The target, a pyridoxamine 5'-phosphate oxidase N-terminal domain-containing protein from unclassified Candidatus Saccharibacteria: MNEHIQNVLKNNALLVLSTICDDGAPWGTPVHFAYDEKYLYWFSFDNSTHSTNITRDGRVFITVFSTTQNPTAKEDRSALYISTHAQALEGEDAVVAQDIFADRVSGERKLGEGAHMYRAAIGTLNEEKSDGQRYYLRSSGQ

The starting binder, a nanobody: DVQLQASGGGSVQAGGSLRLSCVASQNNIFSRVSGWYRQVPGSQRERVALIAGEYMWYAGSVEGRFTISRDNAKNSIYLQMNNLKPEDSAVYYCRARRSRVYWGQGTQVTVSS

Predicted structure:
Amino acid sequence: MNEHIQNVLKNNALLVLSTICDDGAPWGTPVHFAYDEKYLYWFSFDNSTHSTNITRDGRVFITVFSTTQNPTAKEDRSALYISTHAQALEGEDAVVAQDIFADRVSGERKLGEGAHMYRAAIGTLNEEKSDGQRYYLRSSGQ
Amino acid sequence: DVQLQASGGGSVQAGGSLRLSCVASQNNIFSRVSGWYRQVPGSQRERVALIAGEYMWYAGSVEGRFTISRDNAKNSIYLQMNNLKPEDSAVYYCRARRSRVYWGQGTQVTVSS
């Protein structure tokens, strides 16, 4: 994974999750997240609007950017733009995702009825669209 | 009080193998999610491998070379490390998550080029 992409993920607590409503309208939700080299992870109640939208249509757009930036510093202005798919996790995948999430995001989250861990693939960098501040990524295969 | 005892570290040449072991002082410590972390001086501790039931997760830098396993009868987890590289040199810590997190004391792995 590109070092600059890793720094944006490491330094920011929230991602903005854009999902598709039933009528096709966009819906944006900031969520706390964790990550590994392949995936972003978050916890949500299934009756939330973004989770209902994902259940209907897993296509999502994810943005990660600094909310504590110095606007004149280059590294403070870097952002990720991720076209990907989200899904709820079940079974042991969910338990491992919850452990990765708990290492980064404080507070107890109980999996089960009406609540899941979710993940989305980070994907691969589009070097033609990207520059030293804006990193565009796409996960194929959904 | 729960104690995790890690062992099996040592010095090896690049391309070599080591097997780490971690034994818990009480039953069922490794029954949820457990794993191995490593730390190089001056860096944050990083996740290497996790095990939960039959599911294994690996960091990309070790995938295909390291294998985590659990033996419930021996209250132990293991990390088989094959095709070791100098960048694998670190202190390796076992960890178990229950109502709280338990850490082993660490075991040094040193891989010379």

The site is largely helical and acidic, with target Glu92, Asp99 and Asp103 around the nonpolar Val96 and Ile100, and a nearby loop carrying Asp36, Glu37 and Lys38. The binder meets it with its three variable loops (CDRs) and part of its framework. Numbering is sequential along each chain and follows no antibody scheme. All structures and effects on binding are a prediction model's presumably reasonable guesses, not measurements.

## Design 1: R32P and R95G

Binder Arg32 in CDR1 grazes target Gln98, while Arg95 in CDR3 forms salt bridges with target Asp99 and Asp103. What do R32P and R95G do?

Result: The predicted effect is strongly negative, and no reliable complex emerges. Lost salt bridges are a likely cause, though proline and glycine could also disturb the loops.

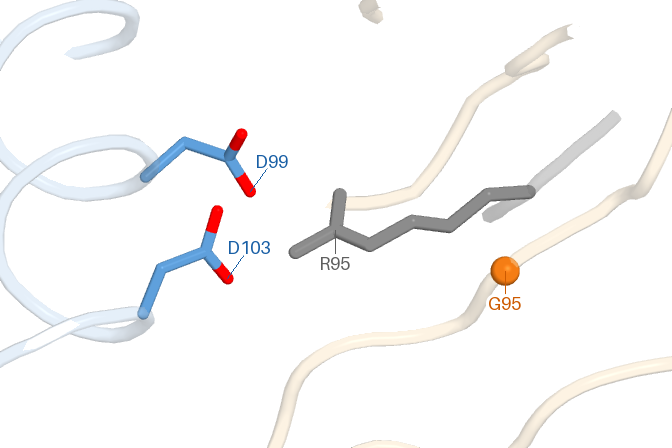
R95G beside target Asp99 and Asp103, with the old side chain gray, the new residue orange and target residues blue. Dashes in these pictures mark polar contacts in a single prediction; the text follows the consensus of the predictions, so the two can differ.

## Design 2: A52P and R97S

Binder Ala52 in CDR2 lightly contacts target Glu92, Val95 and Val96, and Arg97 in CDR3 pairs with target Asp99 and Asp103. How do A52P and R97S fare?

Result: They are predicted to impair binding severely, leaving the binder's placement uncertain. Serine cannot replace the positive charge, and proline may add backbone strain.

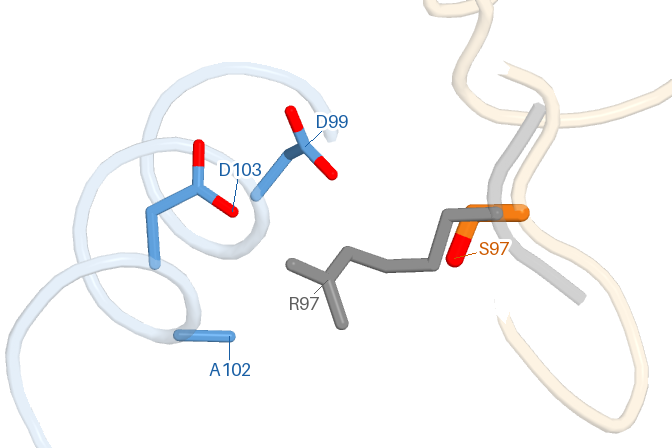
R97S, overlaid on the earlier pose, near target Asp99, Ala102 and Asp103.

## Design 3: Y55A

Binder Tyr55 in CDR2 lies against target Glu92, Asp93 and Val96, with a backbone hydrogen bond to Glu92. What happens when Y55A removes its ring?

Result: The change is predicted to be harmless, but the starting design remains the running best. Alanine keeps only the packing against target Glu92, suggesting that the ring adds little overall.

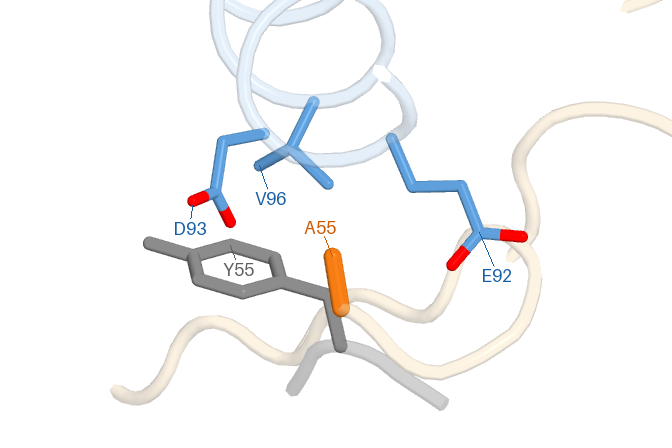
Y55A beside target Glu92, Asp93 and Val96.

## Design 4: R95K and R97L

Binder Arg95 and Arg97 both pair with target Asp99 and Asp103. What follows from R95K with R97L?

Result: This combination is predicted to be harmful. Lys95 keeps its salt bridges and Leu97 rests against target Gln98 and Ala102, but the binder shifts and loses its backbone hydrogen bonds to target Glu92. Binder Arg32 now pairs with target Glu108 while nearing the like-charged Lys110. The charge at binder position 97 may help hold the original orientation.

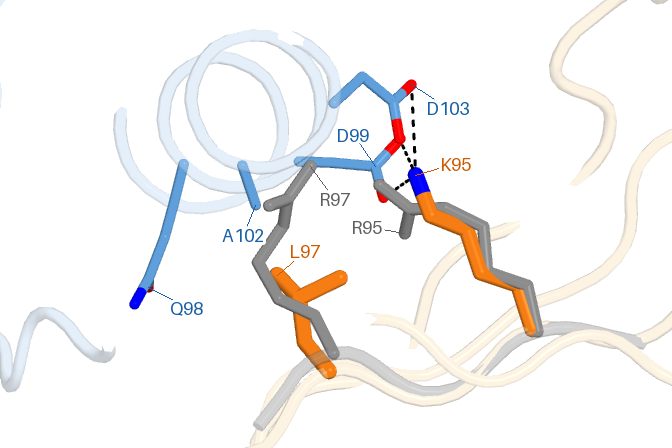
R95K and R97L near target Gln98, Asp99, Ala102 and Asp103, with the old binder overlaid on this design's pose.

## Design 5: G53K and R97K

Binder Gly53 in CDR2 just reaches target Glu92, and Arg97 bridges to target Asp99 and Asp103. What if G53K and R97K make both lysine?

Result: Binding is predicted to be greatly impaired, with no dependable pose. Lysine may lack arginine's reach at 97, or position 53 may need glycine's flexibility.

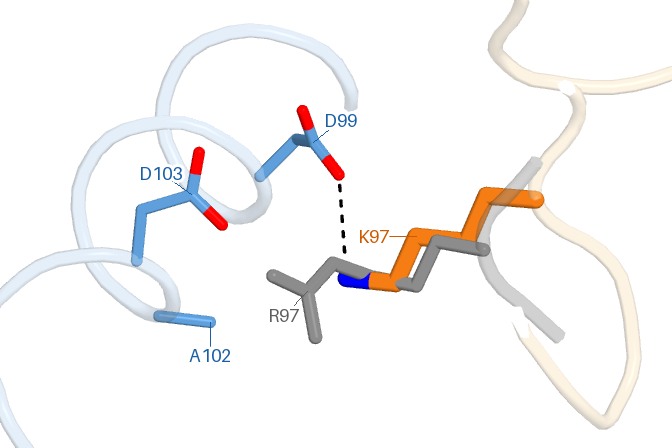
R97K beside target Asp99, Ala102 and Asp103.

## Design 6: R32L and Y55L

Binder Arg32 brushes target Gln98, while Tyr55 covers target Glu92, Asp93 and Val96. What comes of R32L and Y55L?

Result: The pair is predicted to be very harmful, and the complex is unresolved. Since alanine is tolerated at 55, losing the ring seems an insufficient explanation. Leucine's branched shape or the lost charge at 32 may matter.

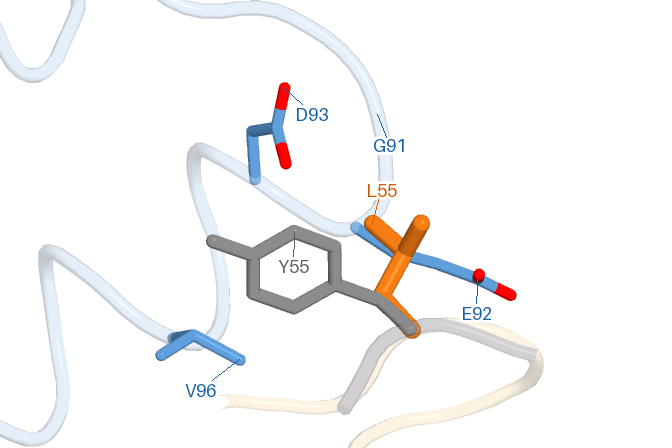
Y55L, overlaid on the earlier pose, near target Glu92, Asp93 and Val96.

## Design 7: W57L and R97T

Binder Trp57 in CDR2 hydrogen-bonds to target Asp36 and nestles against it, Val96 and Ile100. Binder Arg97 pairs with target Asp99 and Asp103. What is the effect of W57L and R97T?

Result: The predicted effect is sharply negative, without a credible pose. Leucine lacks tryptophan's broad ring and hydrogen-bond donor, and threonine lacks charge. Either loss could be responsible.

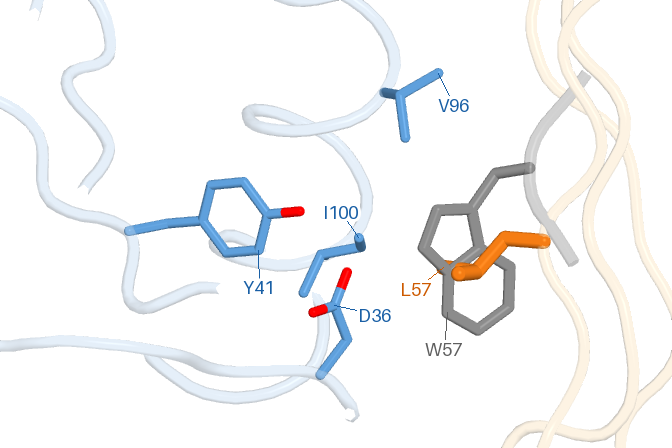
W57L among target Asp36, Tyr41, Val96 and Ile100.

## Design 8: V33I and M56I

Binder Val33 in CDR1 sits against target Asp99, whereas Met56 in CDR2 has no lasting target contact. How do V33I and M56I turn out?

Result: They are predicted to impair binding greatly, and no clear pose is found. The extra methyl group at 33 might crowd the helix, or Ile56 might distort CDR2, but the contacts do not settle this.

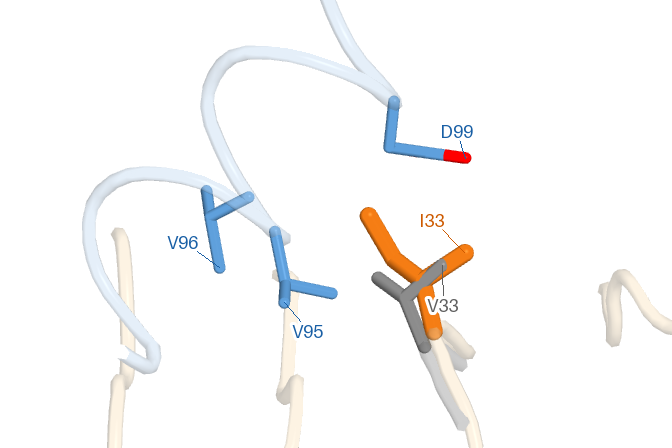
V33I, overlaid on the earlier pose, near target Val95, Val96 and Asp99.

## Design 9: V33H and L50F

Binder Val33 touches target Asp99, and Leu50 in CDR2 skims target Val96, Asp99 and Ile100. What if V33H and L50F introduce rings?

Result: A large negative effect is predicted, with the binder no longer reliably placed. There may be too little room against the helix for one or both rings.

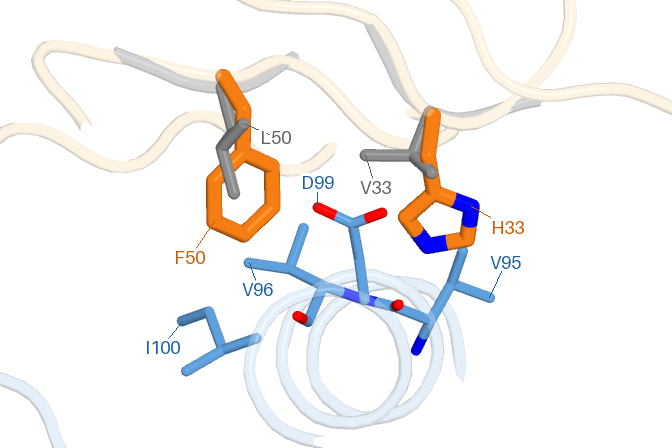
V33H and L50F, overlaid on the earlier pose, near target Val95, Val96, Asp99 and Ile100.

## Design 10: E54K and Y55A

Binder Glu54 and Tyr55 make backbone hydrogen bonds with target Glu92, and the tyrosine also lies against target Glu92, Asp93 and Val96. What do E54K and Y55A do together?

Result: They are predicted to improve binding, and both enter the running best. Lys54 keeps the backbone bond and Ala55 touches target Glu92. Because Y55A alone is neutral, the gain points to E54K, which probably relieves repulsion near this acidic patch.

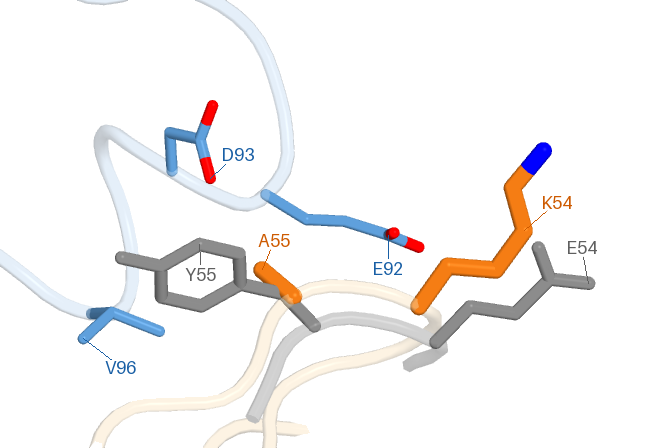
E54K and Y55A beside target Glu92, Asp93 and Val96.

## Design 11: R95N

Binder Arg95 still bridges to target Asp99 and Asp103. How does R95N fare on its own?

Result: It is predicted to be very harmful, yielding no trustworthy complex. Asparagine is short and neutral, so these aspartates seem to need a long, positive partner here.

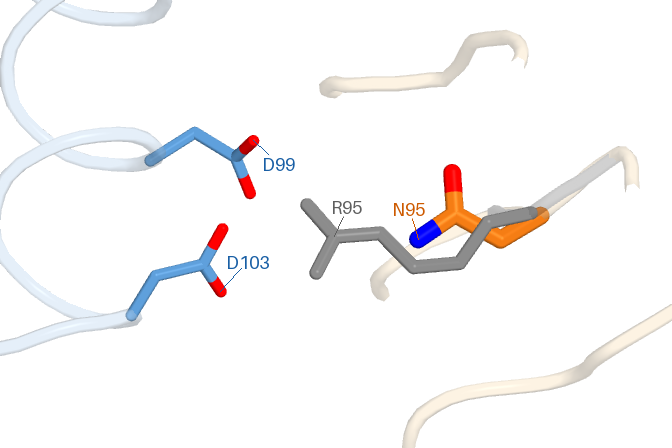
R95N, overlaid on the earlier pose, near target Asp99 and Asp103.

## Design 12: R100D

Binder Arg100 in CDR3 makes no consistent contact with the target. What happens when R100D reverses its charge?

Result: The predicted effect is positive, and R100D joins the running best. Asp100 has no regular target partner either, though binder Arg32 now leans on target Val95. Direct contacts at position 100 do not explain the gain, which may involve loop shape.

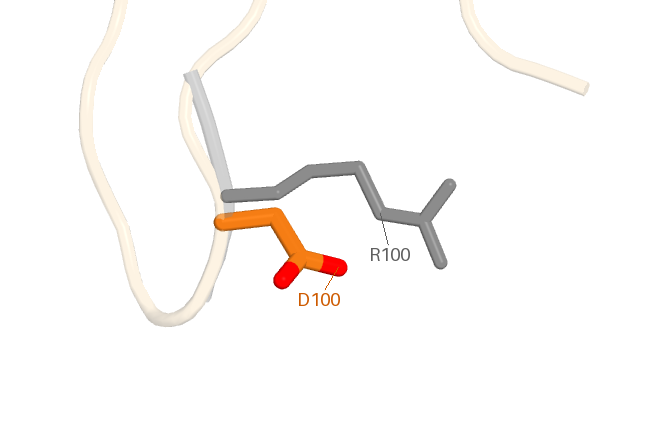
R100D, with no target residue near enough to be drawn.

## Design 13: R95K and R98L

Binder Arg95 pairs with target Asp99 and Asp103, while Arg98 in CDR3 has no stable target partner. What comes of R95K and R98L?

Result: The pair is predicted to be helpful and is carried forward. Lys95 preserves the salt bridges, Leu98 makes no lasting target contact, and binder Arg97 gains packing against target Ala102. CDR3 may settle more snugly, but neither change can be credited alone.

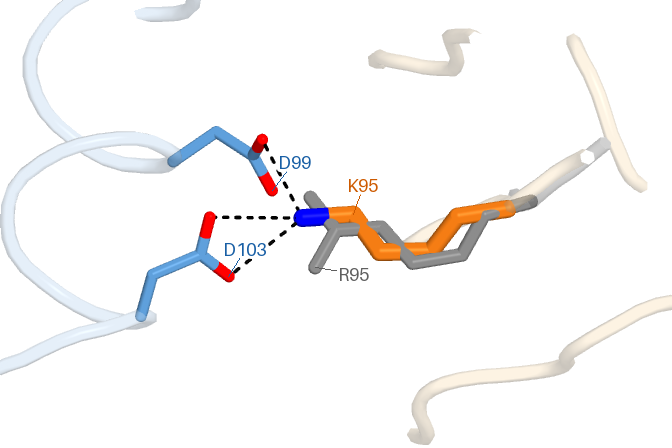
R95K beside target Asp99 and Asp103.

## Design 14: K54Y

Binder Lys54 meets target Glu92 through a backbone hydrogen bond. What does K54Y do?

Result: It is predicted to impair binding badly, and the pose becomes uncertain. The side chain matters even at a backbone contact, perhaps through lysine's attraction to nearby acids or a poor fit for the ring.

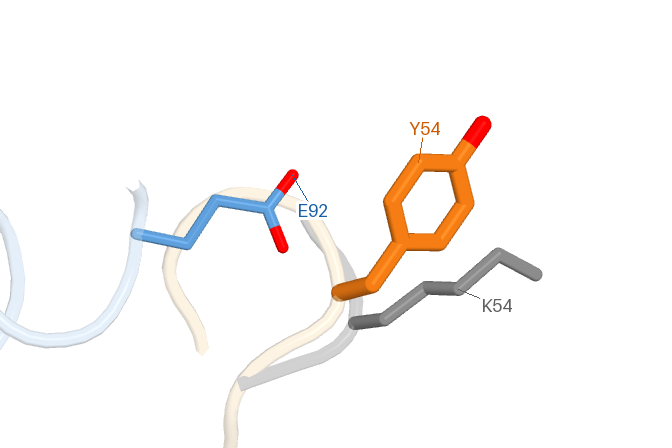
K54Y, overlaid on the earlier pose, near target Glu92.

## Design 15: A59K

Binder Ala59 in CDR2 only grazes target Glu37. What follows from A59K?

Result: The predicted effect is about neutral, and the change is not kept. Lys59 forms a salt bridge with target Glu37, but binder Glu63 loses its bridge to target Lys38, so the two may cancel.

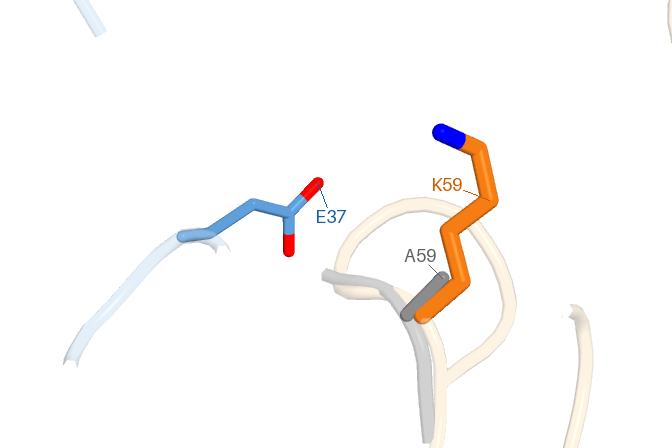
A59K beside target Glu37.

## Design 16: A52W and R97N

Binder Ala52 now rests on target Val95, and Arg97 pairs with target Asp99 and Asp103 while touching Ala102. How do A52W and R97N turn out?

Result: Together they are predicted to be very harmful. In a shifted pose, Trp52 reaches target Leu111, while Asn97 still touches target Ala102 but trades the salt bridges for a hydrogen bond to Asp99. Binder Tyr37 switches from target Asp103 to Asp99. Added bulk and lost charge may both displace the binder.

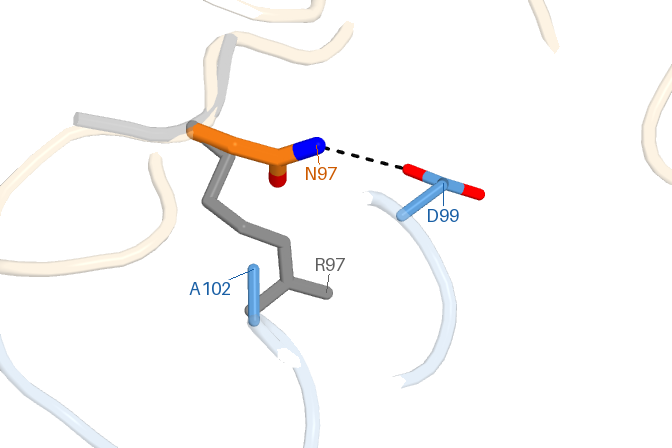
R97N near target Asp99 and Ala102, with the old binder overlaid on this design's pose.

## Design 17: K54E and K95R

Binder Lys54 has a backbone bond with target Glu92, and Lys95 bridges to target Asp99 and Asp103. What if K54E and K95R restore the original residues?

Result: The predicted effect is strongly negative. Those bonds persist, and only binder Arg97's packing against target Ala102 disappears, so the contacts explain little. Renewed repulsion at 54 would fit design 10, though K95R may contribute.

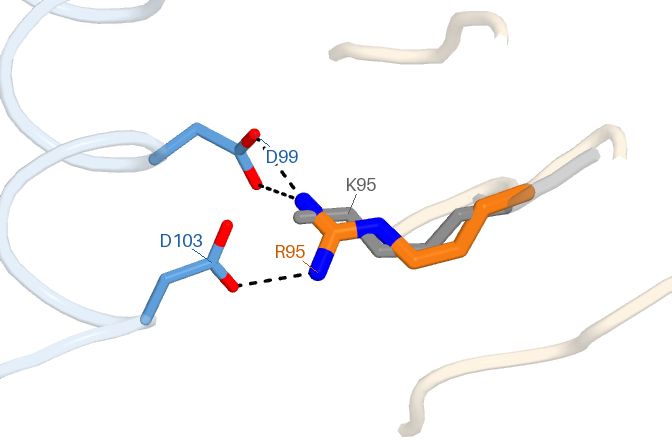
K95R beside target Asp99 and Asp103.

## Design 18: R97L

Binder Arg97 pairs with target Asp99 and Asp103 and lies against Ala102. What does R97L do alone?

Result: Binding is predicted to be severely impaired, with no convincing pose. This single change shows the weight Arg97 carries, probably because nonpolar packing cannot replace its salt bridges.

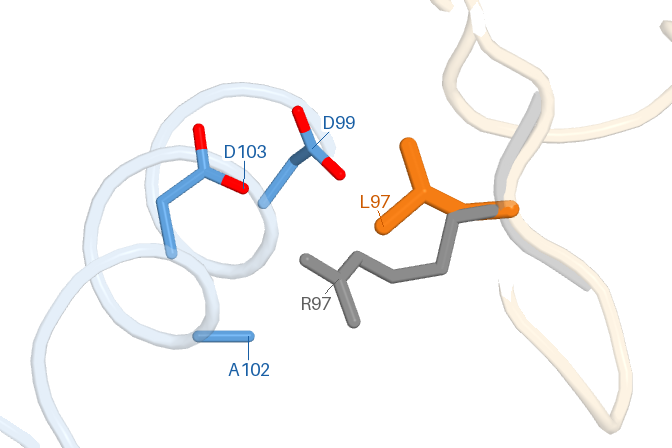
R97L, overlaid on the earlier pose, near target Asp99, Ala102 and Asp103.

## What does this target want from a binder?

The overall best is design 13, which carries E54K, Y55A, R95K, R98L and R100D. Its interface is confidently modelled, and it is predicted to bind far better than the starting design.

Its sequence: DVQLQASGGGSVQAGGSLRLSCVASQNNIFSRVSGWYRQVPGSQRERVALIAGKAMWYAGSVEGRFTISRDNAKNSIYLQMNNLKPEDSAVYYCKARLSDVYWGQGTQVTVSS

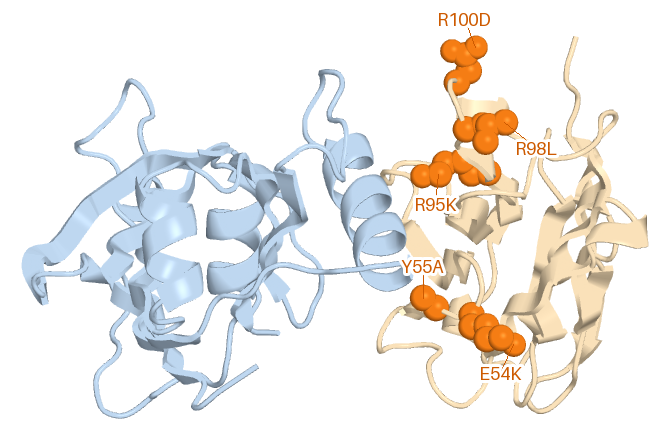
The final complex, with the target pale blue, the binder pale orange and side chains that differ from the start as orange spheres.

The predictions favor long, positive side chains facing target Asp99 and Asp103: arginine at binder position 97, and lysine or arginine at 95, with lysine in the best design. Near target Glu92 they prefer lysine at binder 54 to glutamate or tyrosine, while alanine suffices at 55. Positive charge is not favored everywhere, since aspartate does better than arginine at binder 100, outside the direct contacts.

In the modelled complex, binder Val33, Leu50, Ala52 and Trp57 cover the nonpolar strip of target Val95, Val96 and Ile100, and Trp57 also bonds to target Asp36. Binder Arg32 meets target Val95 and Gln98. The framework adds contacts that no change tests: binder Tyr37 and Arg47 with target Asp103, Gly60 with target Glu37, and Glu63 with target Lys38.

Above all, the predictions argue against removing the charge at binder 95 or 97. They also favor keeping Arg32 and Trp57 and avoiding extra bulk at 33, 50, 52 and 53, although that evidence comes only from paired changes.